The target is a tetratricopeptide repeat protein from Bacteroidota.

Target sequence: MHTNFLTIMNQDRIQQLLQFVQEEPGEPFNVYALGMEYLAENPAQAQHYFERLLTDHPQYLPTYYHAAQLYVDLGNRPKAAELYDFGLMLAKQQGDQKTFDELNRAYRNFKDDEEEL

Starting nanobody binder, numbered sequentially: EVQLLESGGGEVQPGGSLRLSCAASGFTFSSSLLSWYRQAPGKQREWVSTIGPLGIILYAESVKGRFTISRDNAKNTLYLQMSSLRAEDTAVYYCAKTKSVLDLEDEDNVDYWGQGTLVTVKP

In silico complex, binder last:
Amino acid sequence: MHTNFLTIMNQDRIQQLLQFVQEEPGEPFNVYALGMEYLAENPAQAQHYFERLLTDHPQYLPTYYHAAQLYVDLGNRPKAAELYDFGLMLAKQQGDQKTFDELNRAYRNFKDDEEEL
Amino acid sequence: EVQLLESGGGEVQPGGSLRLSCAASGFTFSSSLLSWYRQAPGKQREWVSTIGPLGIILYAESVKGRFTISRDNAKNTLYLQMSSLRAEDTAVYYCAKTKSVLDLEDEDNVDYWGQGTLVTVKP
């Protein structure tokens, strides 16, 4: 299977999101959406936006699941573990049980994968 | 050999400030989860604040807005800047290397403890 389909990103949405970030620089959602647009086709760029979120908006809970999964895919298991760990505590502090359960399942699977290796 | 050596404790008036330091050695500081705990006379040791290798920070509700945790990986040193101190902040403060932020109140979650430094806020 060729990768031509996977190299096509939604450039119109990316340009729109870049404009939104410029207009509302304090809004984490637009940075998160950029990270998500890059995630499949340009993981280095997705990493950049997720790391910007961790620096500028560490309380923005949606970052943690996807950033952790990205670090797993990149082979950086220590950073993935840290993101799961902090994401779980943050979800607990915010009272977001649904996000806590999702992160907890992902973290358990992450730990189980390490043990099989 | 692991060492965690706290300093900067002392006596202070209510509303005052102190900066605690913790010099670390014997483990990879830059990749470690680092915490402050405190123990007031007659009470159980309680968690105060944690900072991770990525710079993500958590505070106990009782100190939020008054205390600032930080780390300097070049100097292998953890800090706690304490401001607006109150009589209830009087305690021995401990530096710790911790395993996880999920079990902060569980002493089994602590790999290594420092010796502690006394902070006294006068009545």

All structures and outcomes here are computed predictions, not experimental measurements.

## Candidate 1

What happens when the binder takes I to K at position 56 and S to K at position 100?

Prediction: The candidate ranks far lower than the start, which remains the incumbent, or best design so far. Originally, I56 in CDR2 rests against target F86, and S100 in CDR3 hydrogen-bonds to target D85. Long, charged lysines may suit neither role, but no reliable pose emerges to show this.

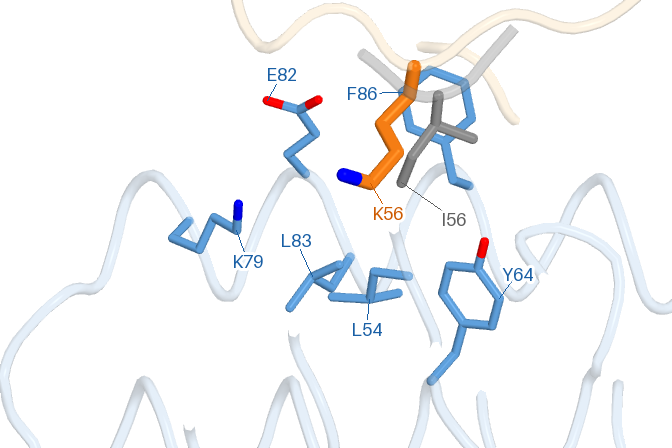
I to K at position 56, with the old side chain gray, the new one orange, and target residues including E82, L83 and F86 blue. Dashes in these pictures mark polar contacts in a single prediction; the text follows the consensus of the predictions, so the two can differ.

## Candidate 2

How does L to F at position 54 fare?

Prediction: It ranks lower. In the incumbent, this CDR2 leucine lies against target K79, E82 and L83, and its backbone hydrogen-bonds to E82. A rigid ring may be too bulky here, though the candidate's placement is uncertain.

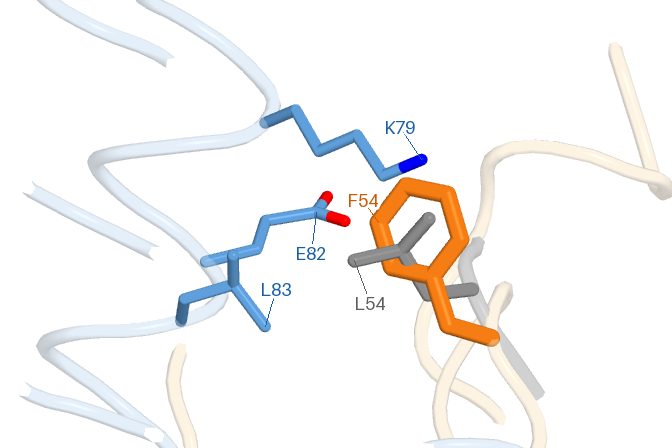
L to F at position 54, beside target K79, E82 and L83.

## Candidate 3

What about L to M at position 33 with I to F at position 56?

Prediction: The pair is computed to be strongly unfavorable. Binder L33 in CDR1 and I56 both contact target F86. The replacements might crowd that ring, but there is no dependable structure, and neither can be blamed alone.

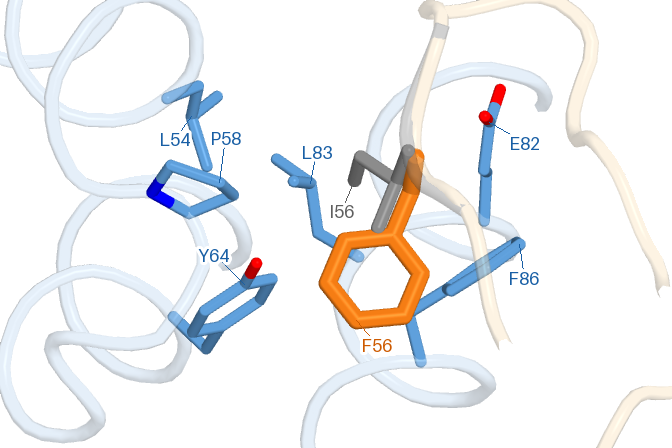
I to F at position 56, overlaid on the incumbent's pose near target Y64, L83 and F86.

## Candidate 4

What follows from Y to G at position 59 and K to L at position 99?

Prediction: This nanobody is predicted to bind far more weakly, with no clear pose. Y59 in CDR2 has no stable target contact, and K99 in CDR3 only grazes target D85, so contacts do not explain the drop. These residues may support the loops' shapes.

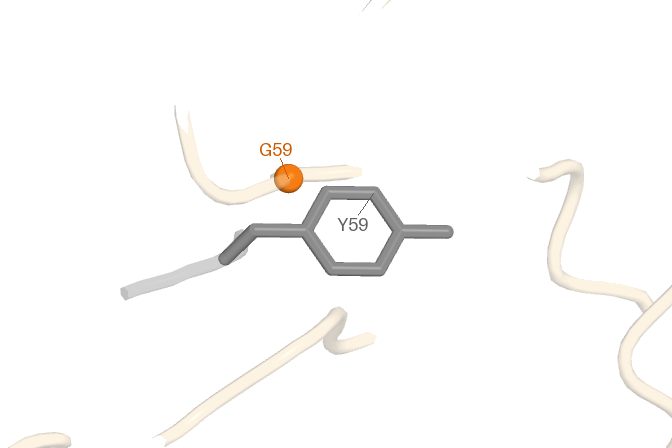
Y to G at position 59, with no target residue close enough to draw.

## Candidate 5

How do G to R at position 52 and S to R at position 100 compare with the incumbent?

Prediction: They rank far lower, leaving the binding arrangement unresolved. G52 in CDR2 brushes target E82 and F86, and the site may lack room for arginine. Replacing binder S100 also risks its hydrogen bond to target D85. Nearby acids evidently do not guarantee a benefit from positive charge.

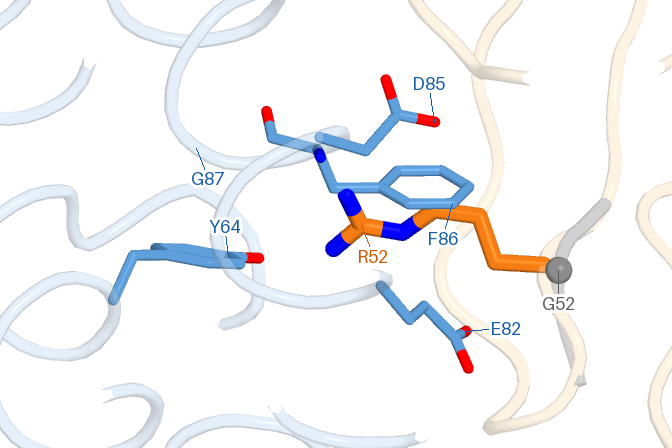
G to R at position 52, overlaid on the incumbent's pose near target E82, D85 and F86.

## Candidate 6

What does L to E at position 54 do?

Prediction: The mutation is computed to be strongly unfavorable. Glutamate replaces the leucine that lies against target K79, E82 and L83. Repulsion from E82 could outweigh attraction to K79, although no trustworthy pose confirms it.

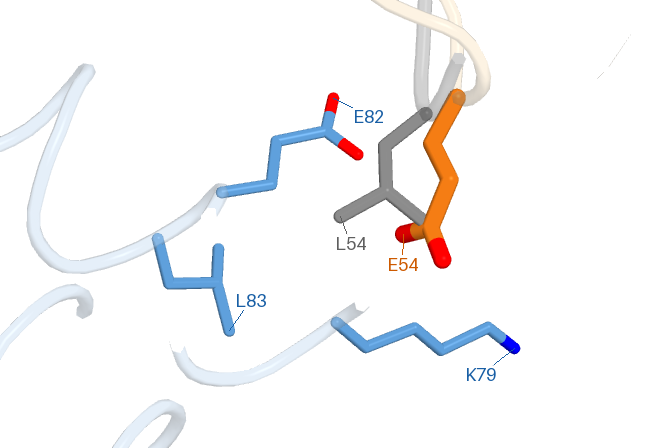
L to E at position 54, overlaid on the incumbent's pose beside target K79, E82 and L83.

## Candidate 7

Where do G to A at position 55 and Y to W at position 59 rank?

Prediction: Together they rank lower, without a well-defined complex. In CDR2, G55 only skims target E82 and Y59 makes no lasting contact, so the interface explains little. Losing glycine's backbone freedom might strain the loop.

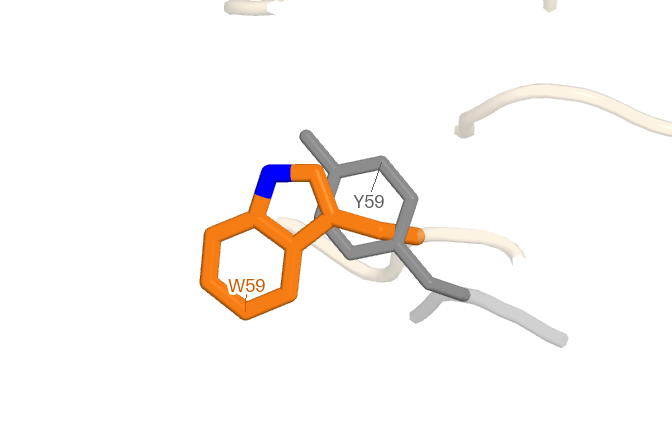
Y to W at position 59, with no target residue near enough to show.

## Candidate 8

What comes of I to L at position 56 and L to T at position 58?

Prediction: The candidate is predicted to bind far more tightly and becomes the incumbent. Binder L56 keeps isoleucine's contact with target F86 and also reaches the target's L54 and E82. Binder T58, though smaller, still meets target F86 and M89, while the binder's own L54 gains target Y71. Leucine's different branching may fit this surface better, but the two mutations share the credit.

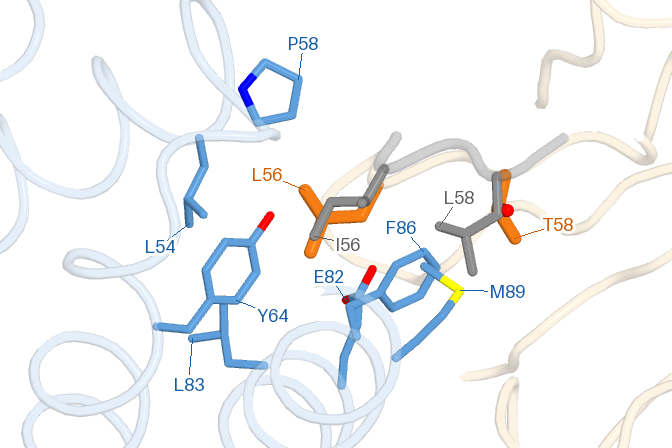
I to L at position 56 and L to T at position 58, with target L54, E82, F86 and M89.

## Candidate 9

What is the effect of G to K at position 52 with V to D at position 101?

Prediction: The design ranks far lower and cannot be placed reliably. In CDR3, V101 lies against target D85, F86 and M89, with a backbone hydrogen bond to D85. Aspartate would bring negative charge beside an acid and two hydrophobic residues. Lysine may also be too long where G52 grazes target E82.

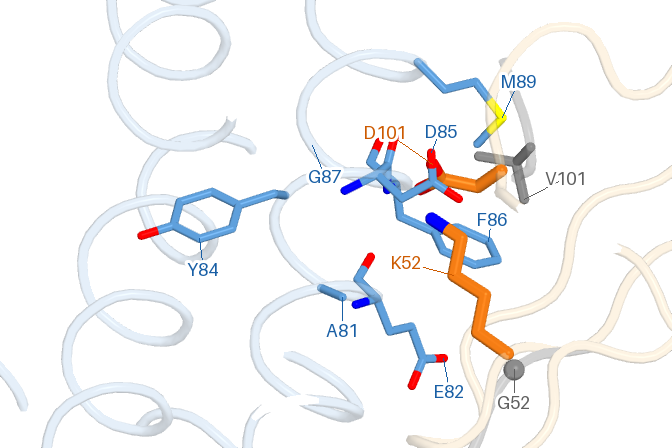
G to K at position 52 and V to D at position 101, overlaid on the incumbent's pose near target E82, D85, F86 and M89.

## Candidate 10

How does the binder respond to L to F at position 102?

Prediction: It is predicted to bind more weakly. This CDR3 leucine touches target L88 and M89. Phenylalanine keeps L88 and reaches target K92 and F100, but gives up M89. The new contacts apparently do not compensate for leucine's fit.

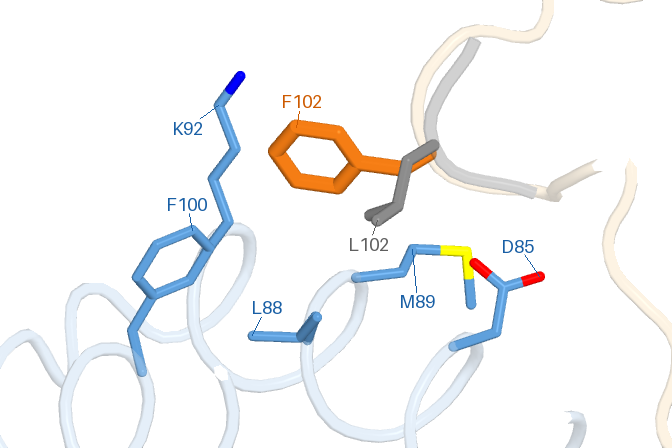
L to F at position 102, among target L88, M89, K92 and F100.

## Candidate 11

What if L to N at position 54 accompanies S to K at position 100?

Prediction: The combination is computed to be unfavorable, and the binder shifts. Position 54 leaves target Y71, K79, E82 and L83. Its asparagine instead touches target F86 and hydrogen-bonds to target Y64 and the backbone of target L54. Binder K100 meets target D85 without serine's hydrogen bond, while binder P53 and L56 lose target E82. These losses seem to outweigh gains elsewhere, including a bond from the binder's L102 backbone to D85.

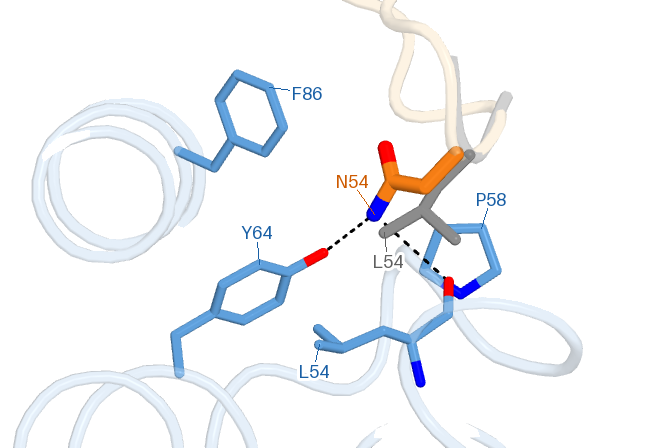
L to N at position 54, with the old binder overlaid on the new pose near target L54, Y64 and F86.

## Candidate 12

How do T to L at position 58 and S to T at position 100 fare?

Prediction: They rank lower. The restored leucine touches target F86 and M89 just as T58 does, and binder T100 preserves the hydrogen bond to target D85. The contacts leave the decline unexplained, and either mutation could be responsible.

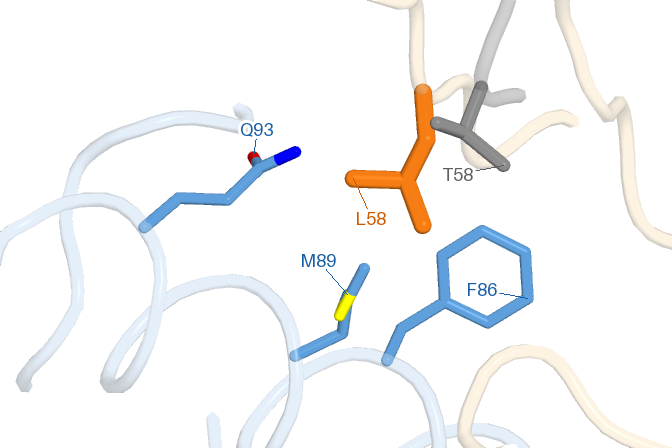
T to L at position 58, near target F86, M89 and Q93.

## Candidate 13

What happens with V to F at position 101?

Prediction: The mutation is computed to be favorable and joins the incumbent. Like valine, phenylalanine contacts target D85, F86 and M89 and hydrogen-bonds to D85 through its backbone. Its ring may cover this largely hydrophobic patch more fully. The gain comes even though binder L54 loses target Y71 and binder T58 loses target F86.

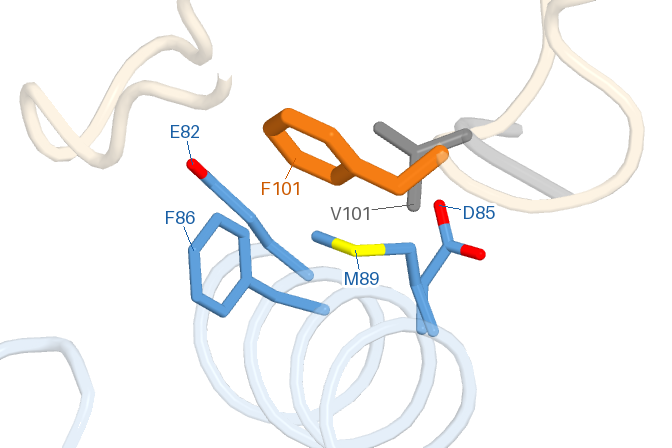
V to F at position 101, beside target D85, F86 and M89.

## Candidate 14

What about G to S at position 52 together with L to S at position 54?

Prediction: This candidate ranks higher, and both serines are carried forward. Where glycine only brushes target E82, S52 sits against it and forms a hydrogen bond. Binder S54 gives up leucine's packing with target E82 and L83, but adds hydrogen bonds to target K79 and E82 while keeping the backbone bond. Small hydroxyl side chains seem well matched to this charged patch, though neither is tested alone.

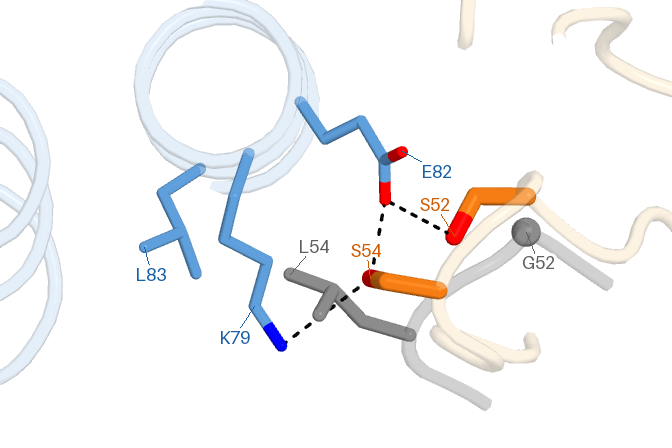
G to S at position 52 and L to S at position 54, with target K79, E82 and L83.

## Candidate 15

What do L to M at position 34 and D to S at position 106 do?

Prediction: The candidate ranks about level with the incumbent, which stays. Neither position 34 in CDR1 nor position 106 in CDR3 contacts the target consistently, before or after, which may explain the tolerance.

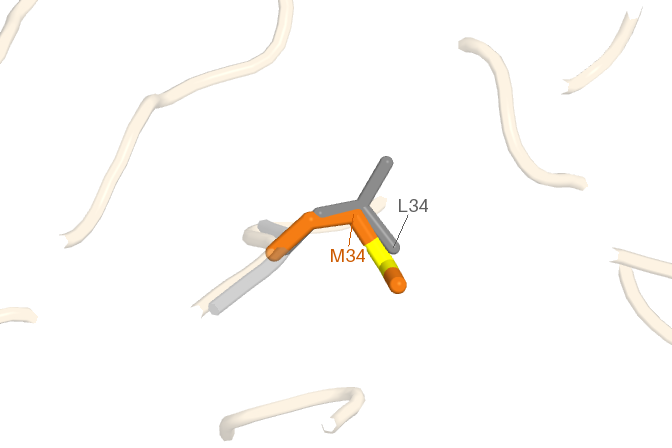
L to M at position 34, with no target residue within drawing distance.

## Candidate 16

Where does P to N at position 53 with F to I at position 101 leave the design?

Prediction: It is predicted to bind far more weakly, so neither mutation is kept. In the incumbent, P53 rests on target E82 and F101 covers target D85, F86 and M89. Losing proline may loosen CDR2, and isoleucine offers less surface, but no credible pose is available to check either idea.

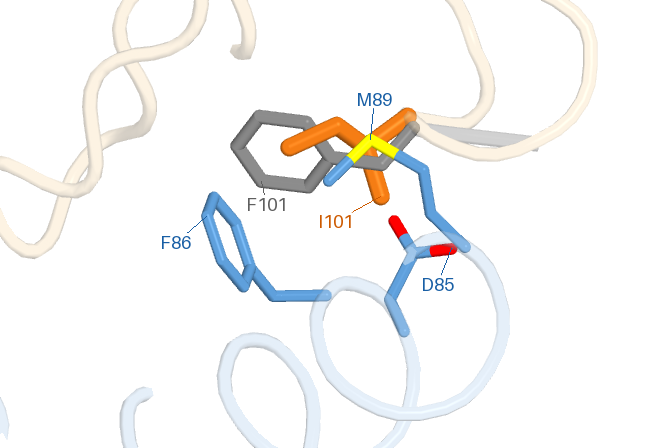
F to I at position 101, overlaid on the incumbent's pose near target D85, F86 and M89.

## The final design

Candidate 14 is the overall best and ranks far higher than the start. It carries G to S at position 52, L to S at position 54, I to L at position 56, L to T at position 58 and V to F at position 101.

Final sequence: EVQLLESGGGEVQPGGSLRLSCAASGFTFSSSLLSWYRQAPGKQREWVSTISPSGLITYAESVKGRFTISRDNAKNTLYLQMSSLRAEDTAVYYCAKTKSFLDLEDEDNVDYWGQGTLVTVKP

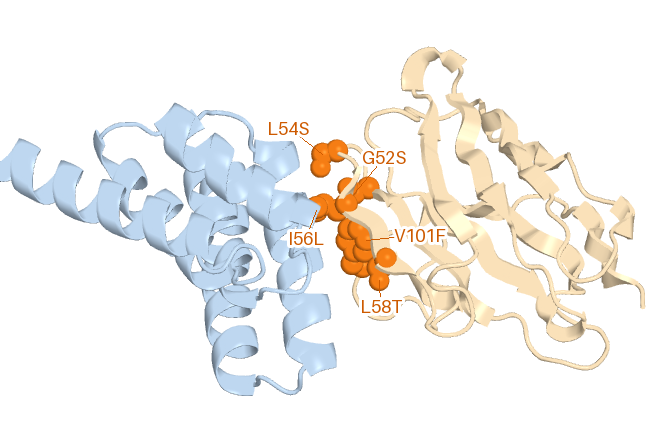
The final complex, with the target pale blue, the binder pale orange, and side chains that differ from the start as orange spheres.

## What does this target want from a binder?

The predictions favor CDR2 and CDR3 lying along a helical surface with both charged and hydrophobic patches. Facing target K79 and E82, they favor small hydrogen-bonding side chains: binder S52 and S54, flanking P53. Around target F86 and M89, they favor leucine at 56 paired with compact threonine at 58, and an aromatic ring at 101. In the final model, binder S100 hydrogen-bonds to target D85, binder L102 meets target L88 and F100, and binder D103 forms a salt bridge with target K92.

The clearest choices to avoid are phenylalanine or glutamate at binder position 54 and phenylalanine at 102, each unfavorable alone. Paired mutations also argue, less directly, against long positive side chains at 52, 56 and 100, aspartate at 101, and replacing binder P53 or Y59.